# Minibinder substitutions against a Halococcus UspA-like protein

The target is the universal stress protein UspA-like protein from Halococcus.

Target sequence: MYERILVPTDGSPEVDTVLEHATALAAAHDAELHALYVINTAGYSGLPGDTTVGGLDAMMNEQGEAALDRAAEHADGRLTERVLLDGRPSAEIVDYADEGGCDLIVMGTHGRGGIDRLLLGSVAERVVRTSEVPVLTVRVPKRSDVDAEADIENDT

Starting binder sequence: HEEEEENFIEIEVKVKDGGKRIYVLENDKPVYVYVEDSDIVFVIKKENADKYLDFALETLIELLR

The two are predicted to dock like this:
Amino acid sequence: MYERILVPTDGSPEVDTVLEHATALAAAHDAELHALYVINTAGYSGLPGDTTVGGLDAMMNEQGEAALDRAAEHADGRLTERVLLDGRPSAEIVDYADEGGCDLIVMGTHGRGGIDRLLLGSVAERVVRTSEVPVLTVRVPKRSDVDAEADIENDT
Amino acid sequence: HEEEEENFIEIEVKVKDGGKRIYVLENDKPVYVYVEDSDIVFVIKKENADKYLDFALETLIELLR
Repeated sequence: MYERILVPTDGSPEVDTVLEHATALAAAHDAELHALYVINTAGYSGLPGDTTVGGLDAMMNEQGEAALDRAAEHADGRLTERVLLDGRPSAEIVDYADEGGCDLIVMGTHGRGGIDRLLLGSVAERVVRTSEVPVLTVRVPKRSDVDAEADIENDT
Repeated sequence: HEEEEENFIEIEVKVKDGGKRIYVLENDKPVYVYVEDSDIVFVIKKENADKYLDFALETLIELLR
């Protein structure tokens, strides 16, 4: 049914849960799984110092590669393609999904369950509004909440 | 007979050991497809709902198994 599933990642641990759901879907449908990291160059137009220095570019690429490495670890060997782009994240996500022949985008939310006011981040909200393909939203627990529960159980 | 303010359709789907409801909520934009009490919600651009609704329903039914 699905042939190509896109999972945008920002490298945060909350995306791990999203990747687990997307990986399960890819496995069930024998679909390609693509992970995408977008270097948000629009957010750097006011930075102190020279934003075009090669050191900043290298750091941004290292962050993107680290995020994609994390995605590959949670994809259980099913990651078909890892993509690093630069630009406005919502635009690059939607453009990649459309031009790359993706038939599903999987993204996380922090809202309460059900349909009542999905609490999408600004990137996800724009993707949902503009995407030509379905967006599967997955409610994710915050990493700190999960870690706190584990710490309480071990209480040392 | 008064209709609800929001346009939505309830689809009752029988799965292995019971019935679950899948909701299709069709506001101005977008279309939402989700399982009752699930953390998973499909969001489909209204113009593309005819193309993708069956995919979304099939996916949700698979997840209920």

All structures and effects on binding described here are a prediction model's presumably reasonable guesses, not measurements.

## The binder's strands and the contacts around them

The first step is P30F/V43I. Binder Pro30, in strand 3, only grazes target Val128, while Val43, in strand 4, rests on Val128 and pairs its backbone with target Val135. Per the prediction, the pair appears to boost binding, and this variant becomes the working design. Phe30 covers target Val128 and Arg129, and Ile43 adds target Thr137 to the valine's contacts. Both larger side chains probably bury more surface, though neither can be credited alone.

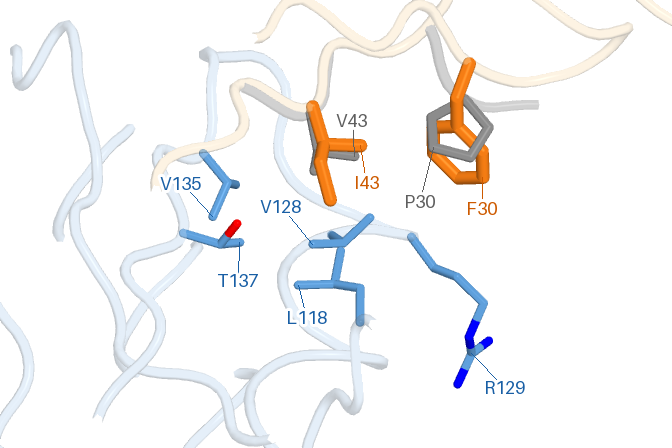
P30F and V43I, with old side chains in gray, new ones in orange, and target Leu118, Val128, Arg129, Val135 and Thr137 in blue. Only one of the repeated predictions is pictured each time, with dashes for its possible hydrogen bonds; the text counts only contacts that most of the models share.

F42M/L63I changes binder Phe42, which lies against target Tyr2, Leu104 and Leu136, and Leu63, a helix residue with no lasting target contact. Computed binding is essentially unaltered, so the working design stays. Met42 trades target Tyr2 for Pro134, and Ile63 reaches target Leu25. A flexible hydrophobic chain may be an adequate substitute for the ring on this largely nonpolar patch.

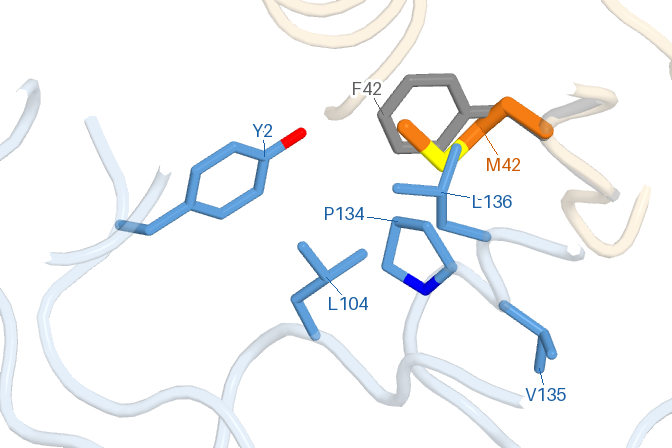
F42M among target Tyr2, Leu104, Pro134 and Leu136.

In Y32L/D39E, binder Tyr32 starts against target Ile115, and loop residue Asp39 holds target Arg139 through a backbone hydrogen bond and a salt bridge. The modelled variant seems to bind less strongly than the working design and is dropped. Leu32 still meets Ile115, and Glu39 keeps the backbone bond but loses the salt bridge. Its extra methylene may misplace the charge, although the lost ring at position 32 could also matter.

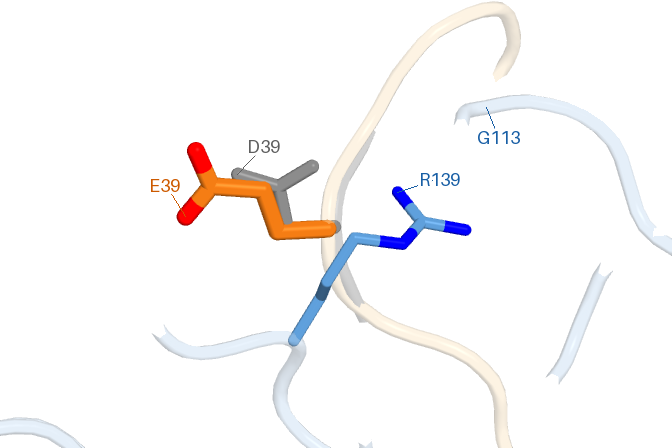
D39E beside target Gly113 and Arg139.

H1S/E62D replaces the binder's first residue, which has no steady partner, and helix residue Glu62, which hydrogen-bonds to target His29. The substitutions are predicted to boost binding, and both join the working design. Neither Ser1 nor Asp62 contacts the target consistently, so the contacts do not explain the gain.

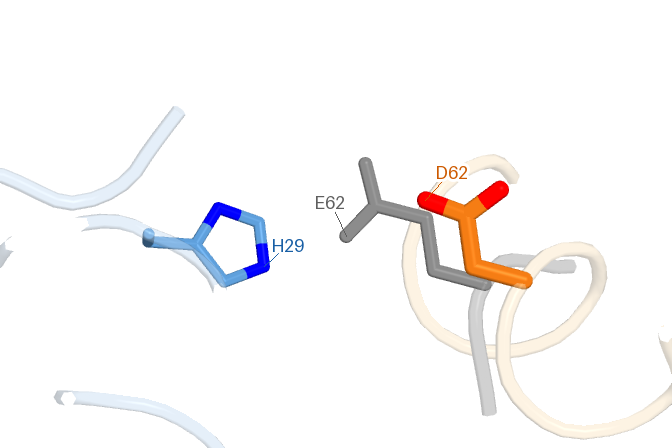
E62D beside target His29.

Next comes E3Y/E47Q. Binder Glu3 has no regular target contact, and Glu47 sits near the like charge of target Glu132. The computed result is little change in binding, and neither substitution is kept. Tyr3 finds no partner and Gln47 only brushes Glu132. The repulsion that the amide removes may have been mild to begin with.

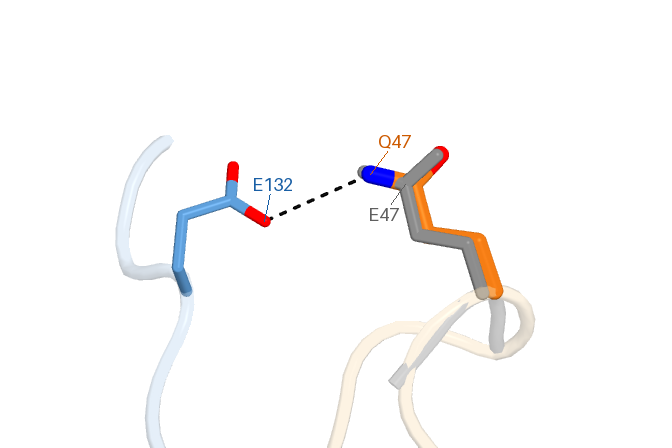
E47Q beside target Glu132.

## Strand 4 and the loop leading into it

V41I/F42Y alters binder Val41, whose backbone pairs with target Thr137, and Phe42 on the target's Tyr2, Leu104 and Leu136 patch. In the model, this variant seems to bind less strongly than the working design, which is retained. Ile41 keeps the pairing and adds target Ile115 and Leu118, while Tyr42 hydrogen-bonds to Tyr2 instead of resting against it. Burying a hydroxyl may cost more than that bond returns, or the isoleucine may crowd the paired strands.

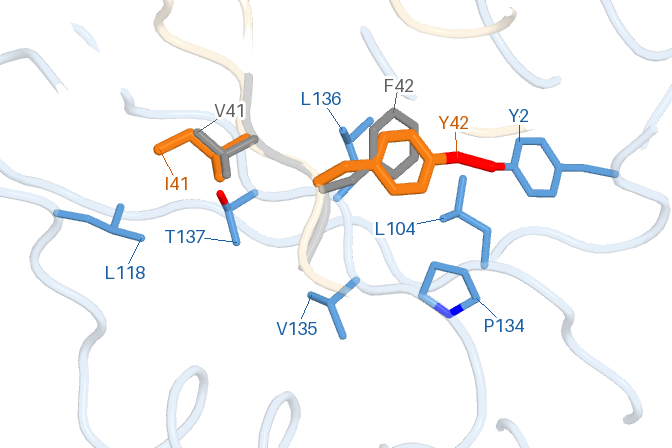
V41I and F42Y with target Tyr2, Leu104, Leu118, Leu136 and Thr137.

F42L/I44F changes the ring on that same patch, along with binder Ile44, which leans on target Pro134. Per the prediction, the pair appears neutral and is not adopted. Leu42 touches target Pro134 and Leu136, giving up Tyr2 and Leu104, and Phe44 stays on Pro134. This surface seems to accept more than one arrangement of hydrophobic bulk.

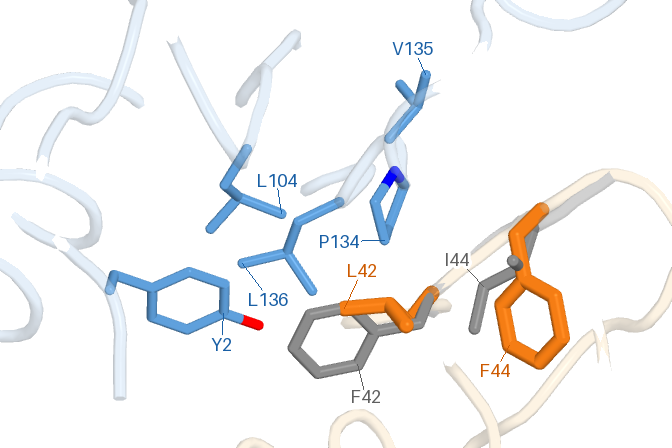
F42L and I44F with target Tyr2, Leu104, Pro134 and Leu136.

E3Q/S38A involves two binder loop residues without stable target contacts. Computed binding is about the same, leaving the working design as it is. Ala38 settles against target Gly114 and Ile115, and binder Asp37 gains a backbone bond to Gly114, but binder Asp39 fits less closely against target Arg139. The loop may simply exchange one set of contacts for another.

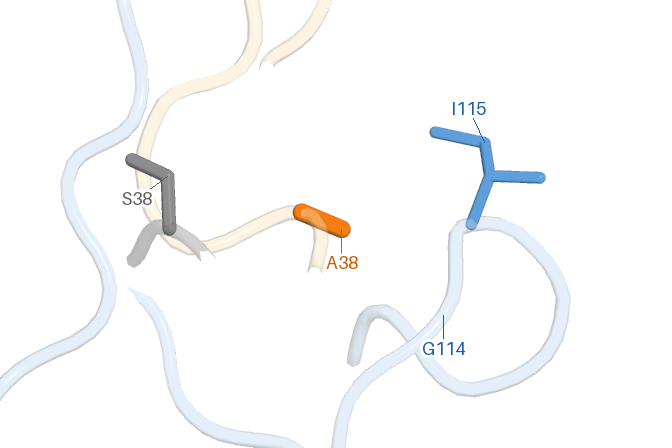
S38A near target Gly114 and Ile115, with the old binder laid onto the new pose.

## Tyrosines and charges on either side of strand 4

Y34W/Y52L replaces binder Tyr34, which lies over target Gly114 and Ile115, and helix residue Tyr52, which covers target Val133 and Pro134. The variant is expected to bind far less strongly than the working design and is discarded. Trp34 retains only Ile115, while Leu52 keeps both partners. These modest changes do not account for so large a loss, though tyrosine's shape may matter at either site.

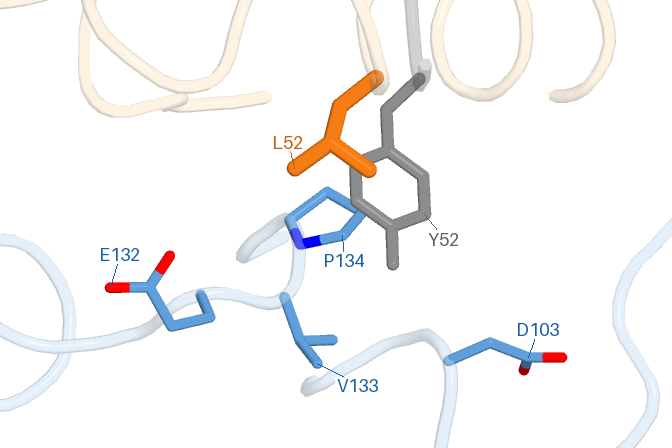
Y52L with target Asp103, Glu132, Val133 and Pro134.

D39A/I44G takes the binder's side chains facing target Arg139 and Pro134, respectively, to alanine and glycine. The prediction is severely compromised binding, and the pair is rejected. The model cannot place this binder reliably, so no new contacts can be described. Alanine cannot form a salt bridge, and glycine both removes hydrophobic surface and tends to loosen a strand; either could contribute.

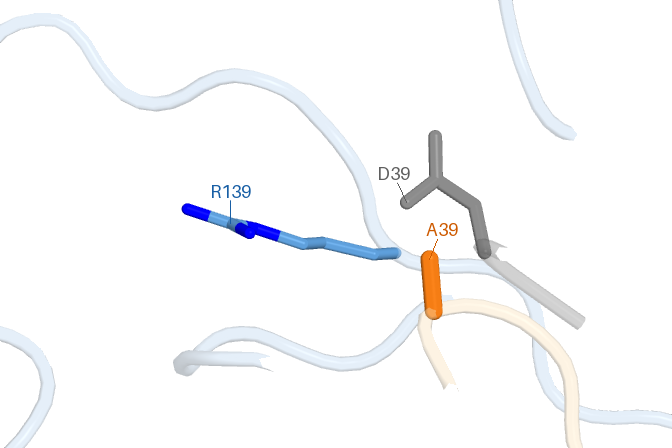
D39A with target Arg139.

In S1M/K45F, binder Ser1 has no steady partner, whereas Lys45 runs along target Thr130 and Ser131 to form a salt bridge with Glu132. Computed for this pair is much weaker binding, so it is not kept. The binder's Met1 stays free, Phe45 only skims Ser131 and Glu132, and binder Asn48 loses its bond to the Glu132 side chain. An uncharged ring probably suits this polar, acidic loop poorly.

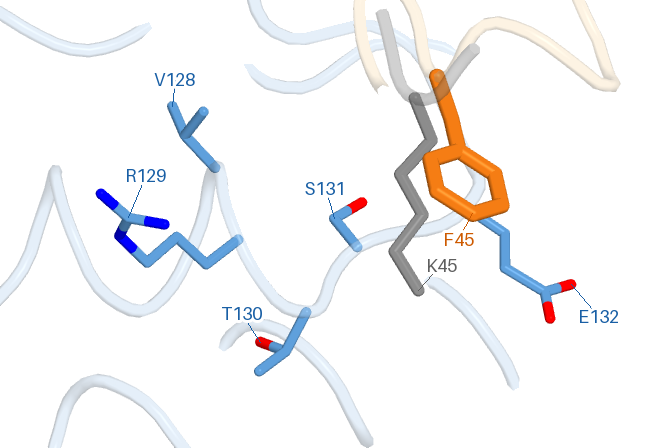
K45F beside target Thr130, Ser131 and Glu132.

Y32I/Y34L exchanges both strand 3 tyrosines that rest on target Ile115, with Tyr34 also touching target Gly114. The modelled variant seems to bind far less strongly than the working design and is set aside. Ile32 leaves Ile115 and just reaches target Leu118, while Leu34 keeps only Ile115. The shorter aliphatic chains probably cover this target loop less well than the rings do.

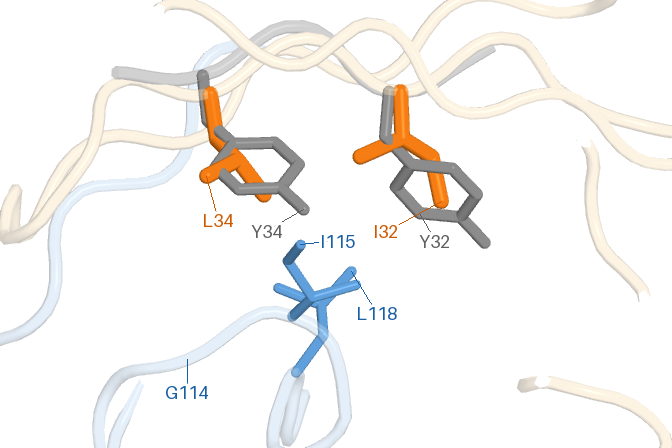
Y32I and Y34L with target Gly114, Ile115 and Leu118.

D39A/K45E changes the binder's salt-bridge partners for target Arg139 and Glu132. Per the prediction, it appears to compromise binding greatly, and the working design stands. No dependable bound arrangement emerges. A likely reason is that both ends of strand 4 lose their charge pairing, with Glu45 potentially repelling Glu132 as well.

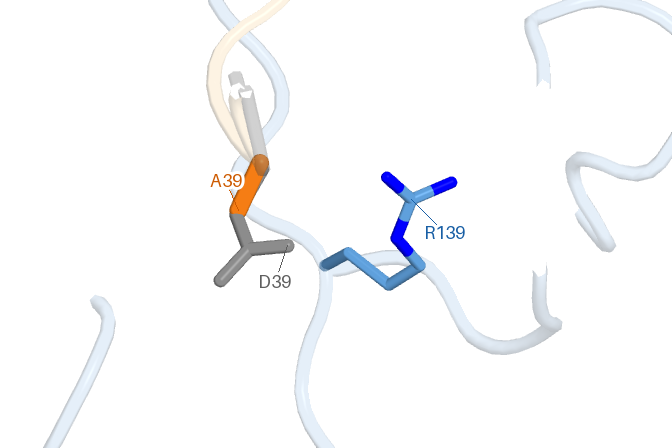
D39A shown with target Arg139.

## Where strand 4 and the helix meet the target

I40W/F55L alters binder Ile40, which sits on target Leu136 and Val138, and helix residue Phe55, which touches target Tyr2. The computed outcome is tighter binding, and both substitutions enter the working design. Trp40 keeps the old partners and extends to His21 and Leu25 on a target helix, hydrogen-bonding to His21. Leu55 meets target Met1 and Tyr2, and binder Thr59 moves its hydrogen bond from target Tyr2 to His29. The indole plausibly fills space that isoleucine cannot reach, although it is not tested alone.

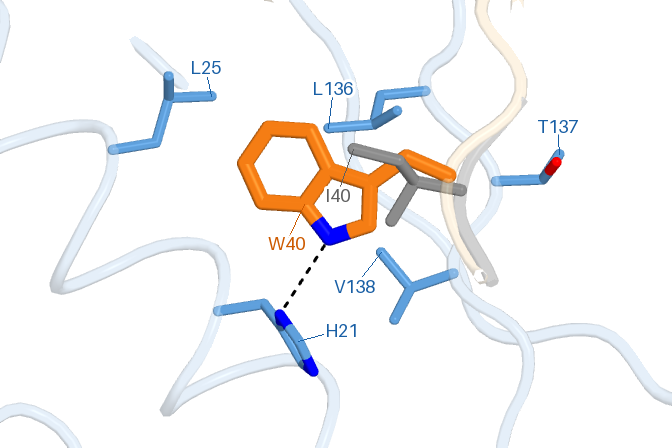
I40W among target His21, Leu25, Leu136 and Val138.

E4Y/F42L changes binder Glu4, which has no lasting contact, and Phe42, still on target Tyr2, Leu104 and Leu136. In the model, the variant seems to bind about as strongly as the working design and is not carried forward. Tyr4 grazes target Ile115, and Leu42 again takes Pro134 and Leu136. Binder Trp40 loses contacts while the binder's helix gains some, so the effects may cancel.

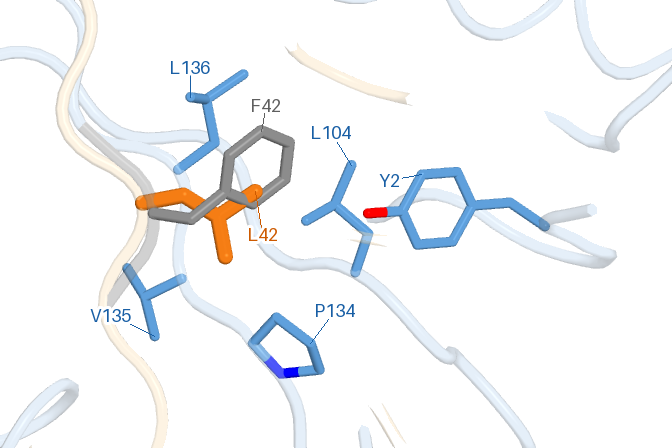
F42L among target Tyr2, Leu104, Pro134 and Leu136.

E47K/N48H centres on target Glu132: binder Glu47 lies near its charge, and Asn48 hydrogen-bonds to its backbone and side chain. The pair is predicted to be neutral and is left out. Lys47 makes only slight contact with Glu132, while His48 leans on it and keeps the side-chain bond but not the backbone one. As with E47Q, the charge at position 47 seems to matter little.

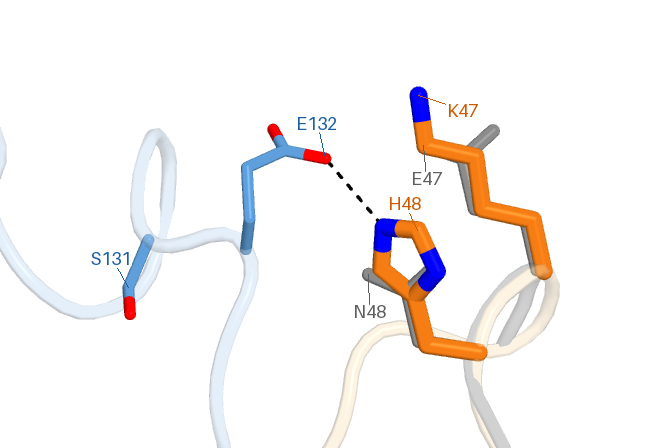
E47K and N48H with target Ser131 and Glu132.

L25Y/Y52W replaces the binder's own Leu25, a strand 2 residue against target Ile115, and Tyr52 over target Val133 and Pro134. Computed binding is weaker, so the working design is retained. Tyr25 stays on Ile115 and Trp52 adds target Glu132, but binder Trp40 loses its bond to target His21 and its contact with target Leu25. The added bulk may shift the binder at the expense of contacts elsewhere.

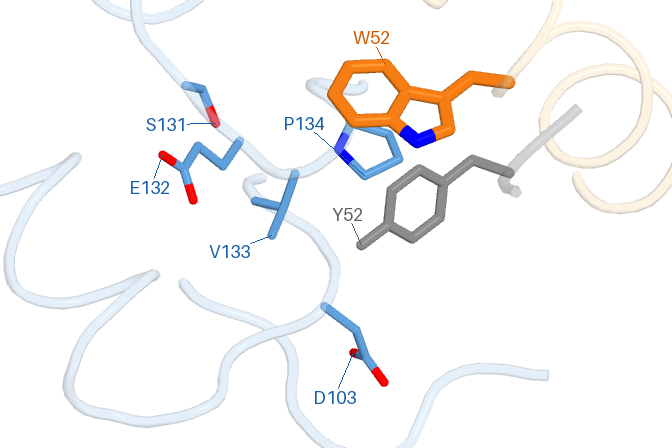
Y52W with target Glu132, Val133 and Pro134.

L25Y/K45R repeats the substitution facing target Ile115 and changes binder Lys45, the salt-bridge partner of target Glu132. The modelled variant seems to bind about as strongly as the working design and is not adopted. Tyr25 again touches Ile115, and Arg45 preserves the bridge while bonding to the backbone of target Thr130 and Ser131. This points to Y52W as the likelier cause of the previous loss, unless arginine masks a cost from Tyr25.

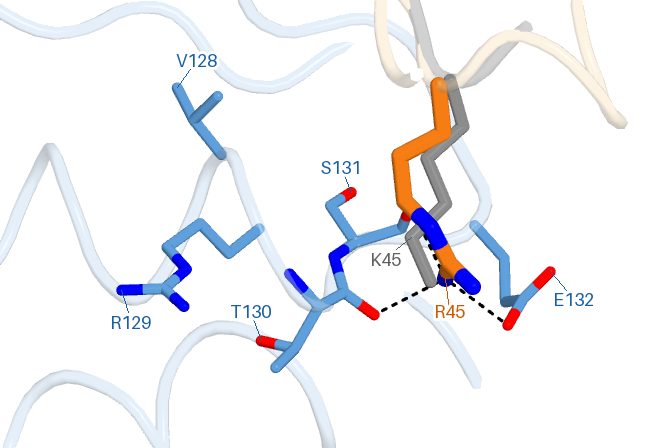
K45R beside target Thr130, Ser131 and Glu132.

## The whole interface

The best design carries H1S/P30F/I40W/V43I/F55L/E62D. It is predicted to bind far better than the starting binder, with a confidently modelled interface.

Final binder sequence: SEEEEENFIEIEVKVKDGGKRIYVLENDKFVYVYVEDSDWVFIIKKENADKYLDLALETLIDLLR

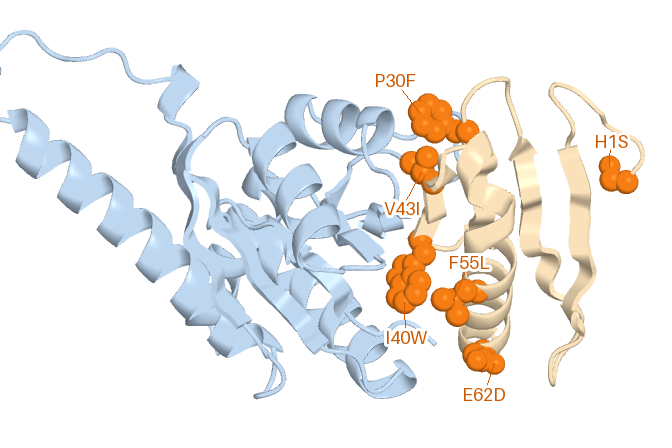
The final complex, with the target pale blue, the binder pale orange, and side chains that differ from the start as orange spheres.

The predictions favor a binder strand whose backbone pairs with target Val135, Thr137 and Arg139, with a complementary charge at each end. On the binder, that means aspartate at 39 for target Arg139, and lysine or arginine at 45 for target Glu132, supported by a hydrogen-bonding residue at 48.

Between those charges, they favor hydrophobic side chains: tryptophan at 40 reaching target His21 and Leu25, phenylalanine, leucine or methionine at 42, isoleucine at 43, and isoleucine or phenylalanine at 44. Around the strand, the preferred binder has Phe30 over target Val128 and Arg129, Tyr32 and Tyr34 at target Ile115, Tyr52 over target Val133 and Pro134, and Leu55 by target Met1 and Tyr2.

Because the substitutions come in pairs, these preferences for single positions are inferences. With that caution, the predictions argue against breaking either salt bridge, putting tyrosine at 42 or glycine at 44, and replacing the interface tyrosines with aliphatic residues or tryptophan.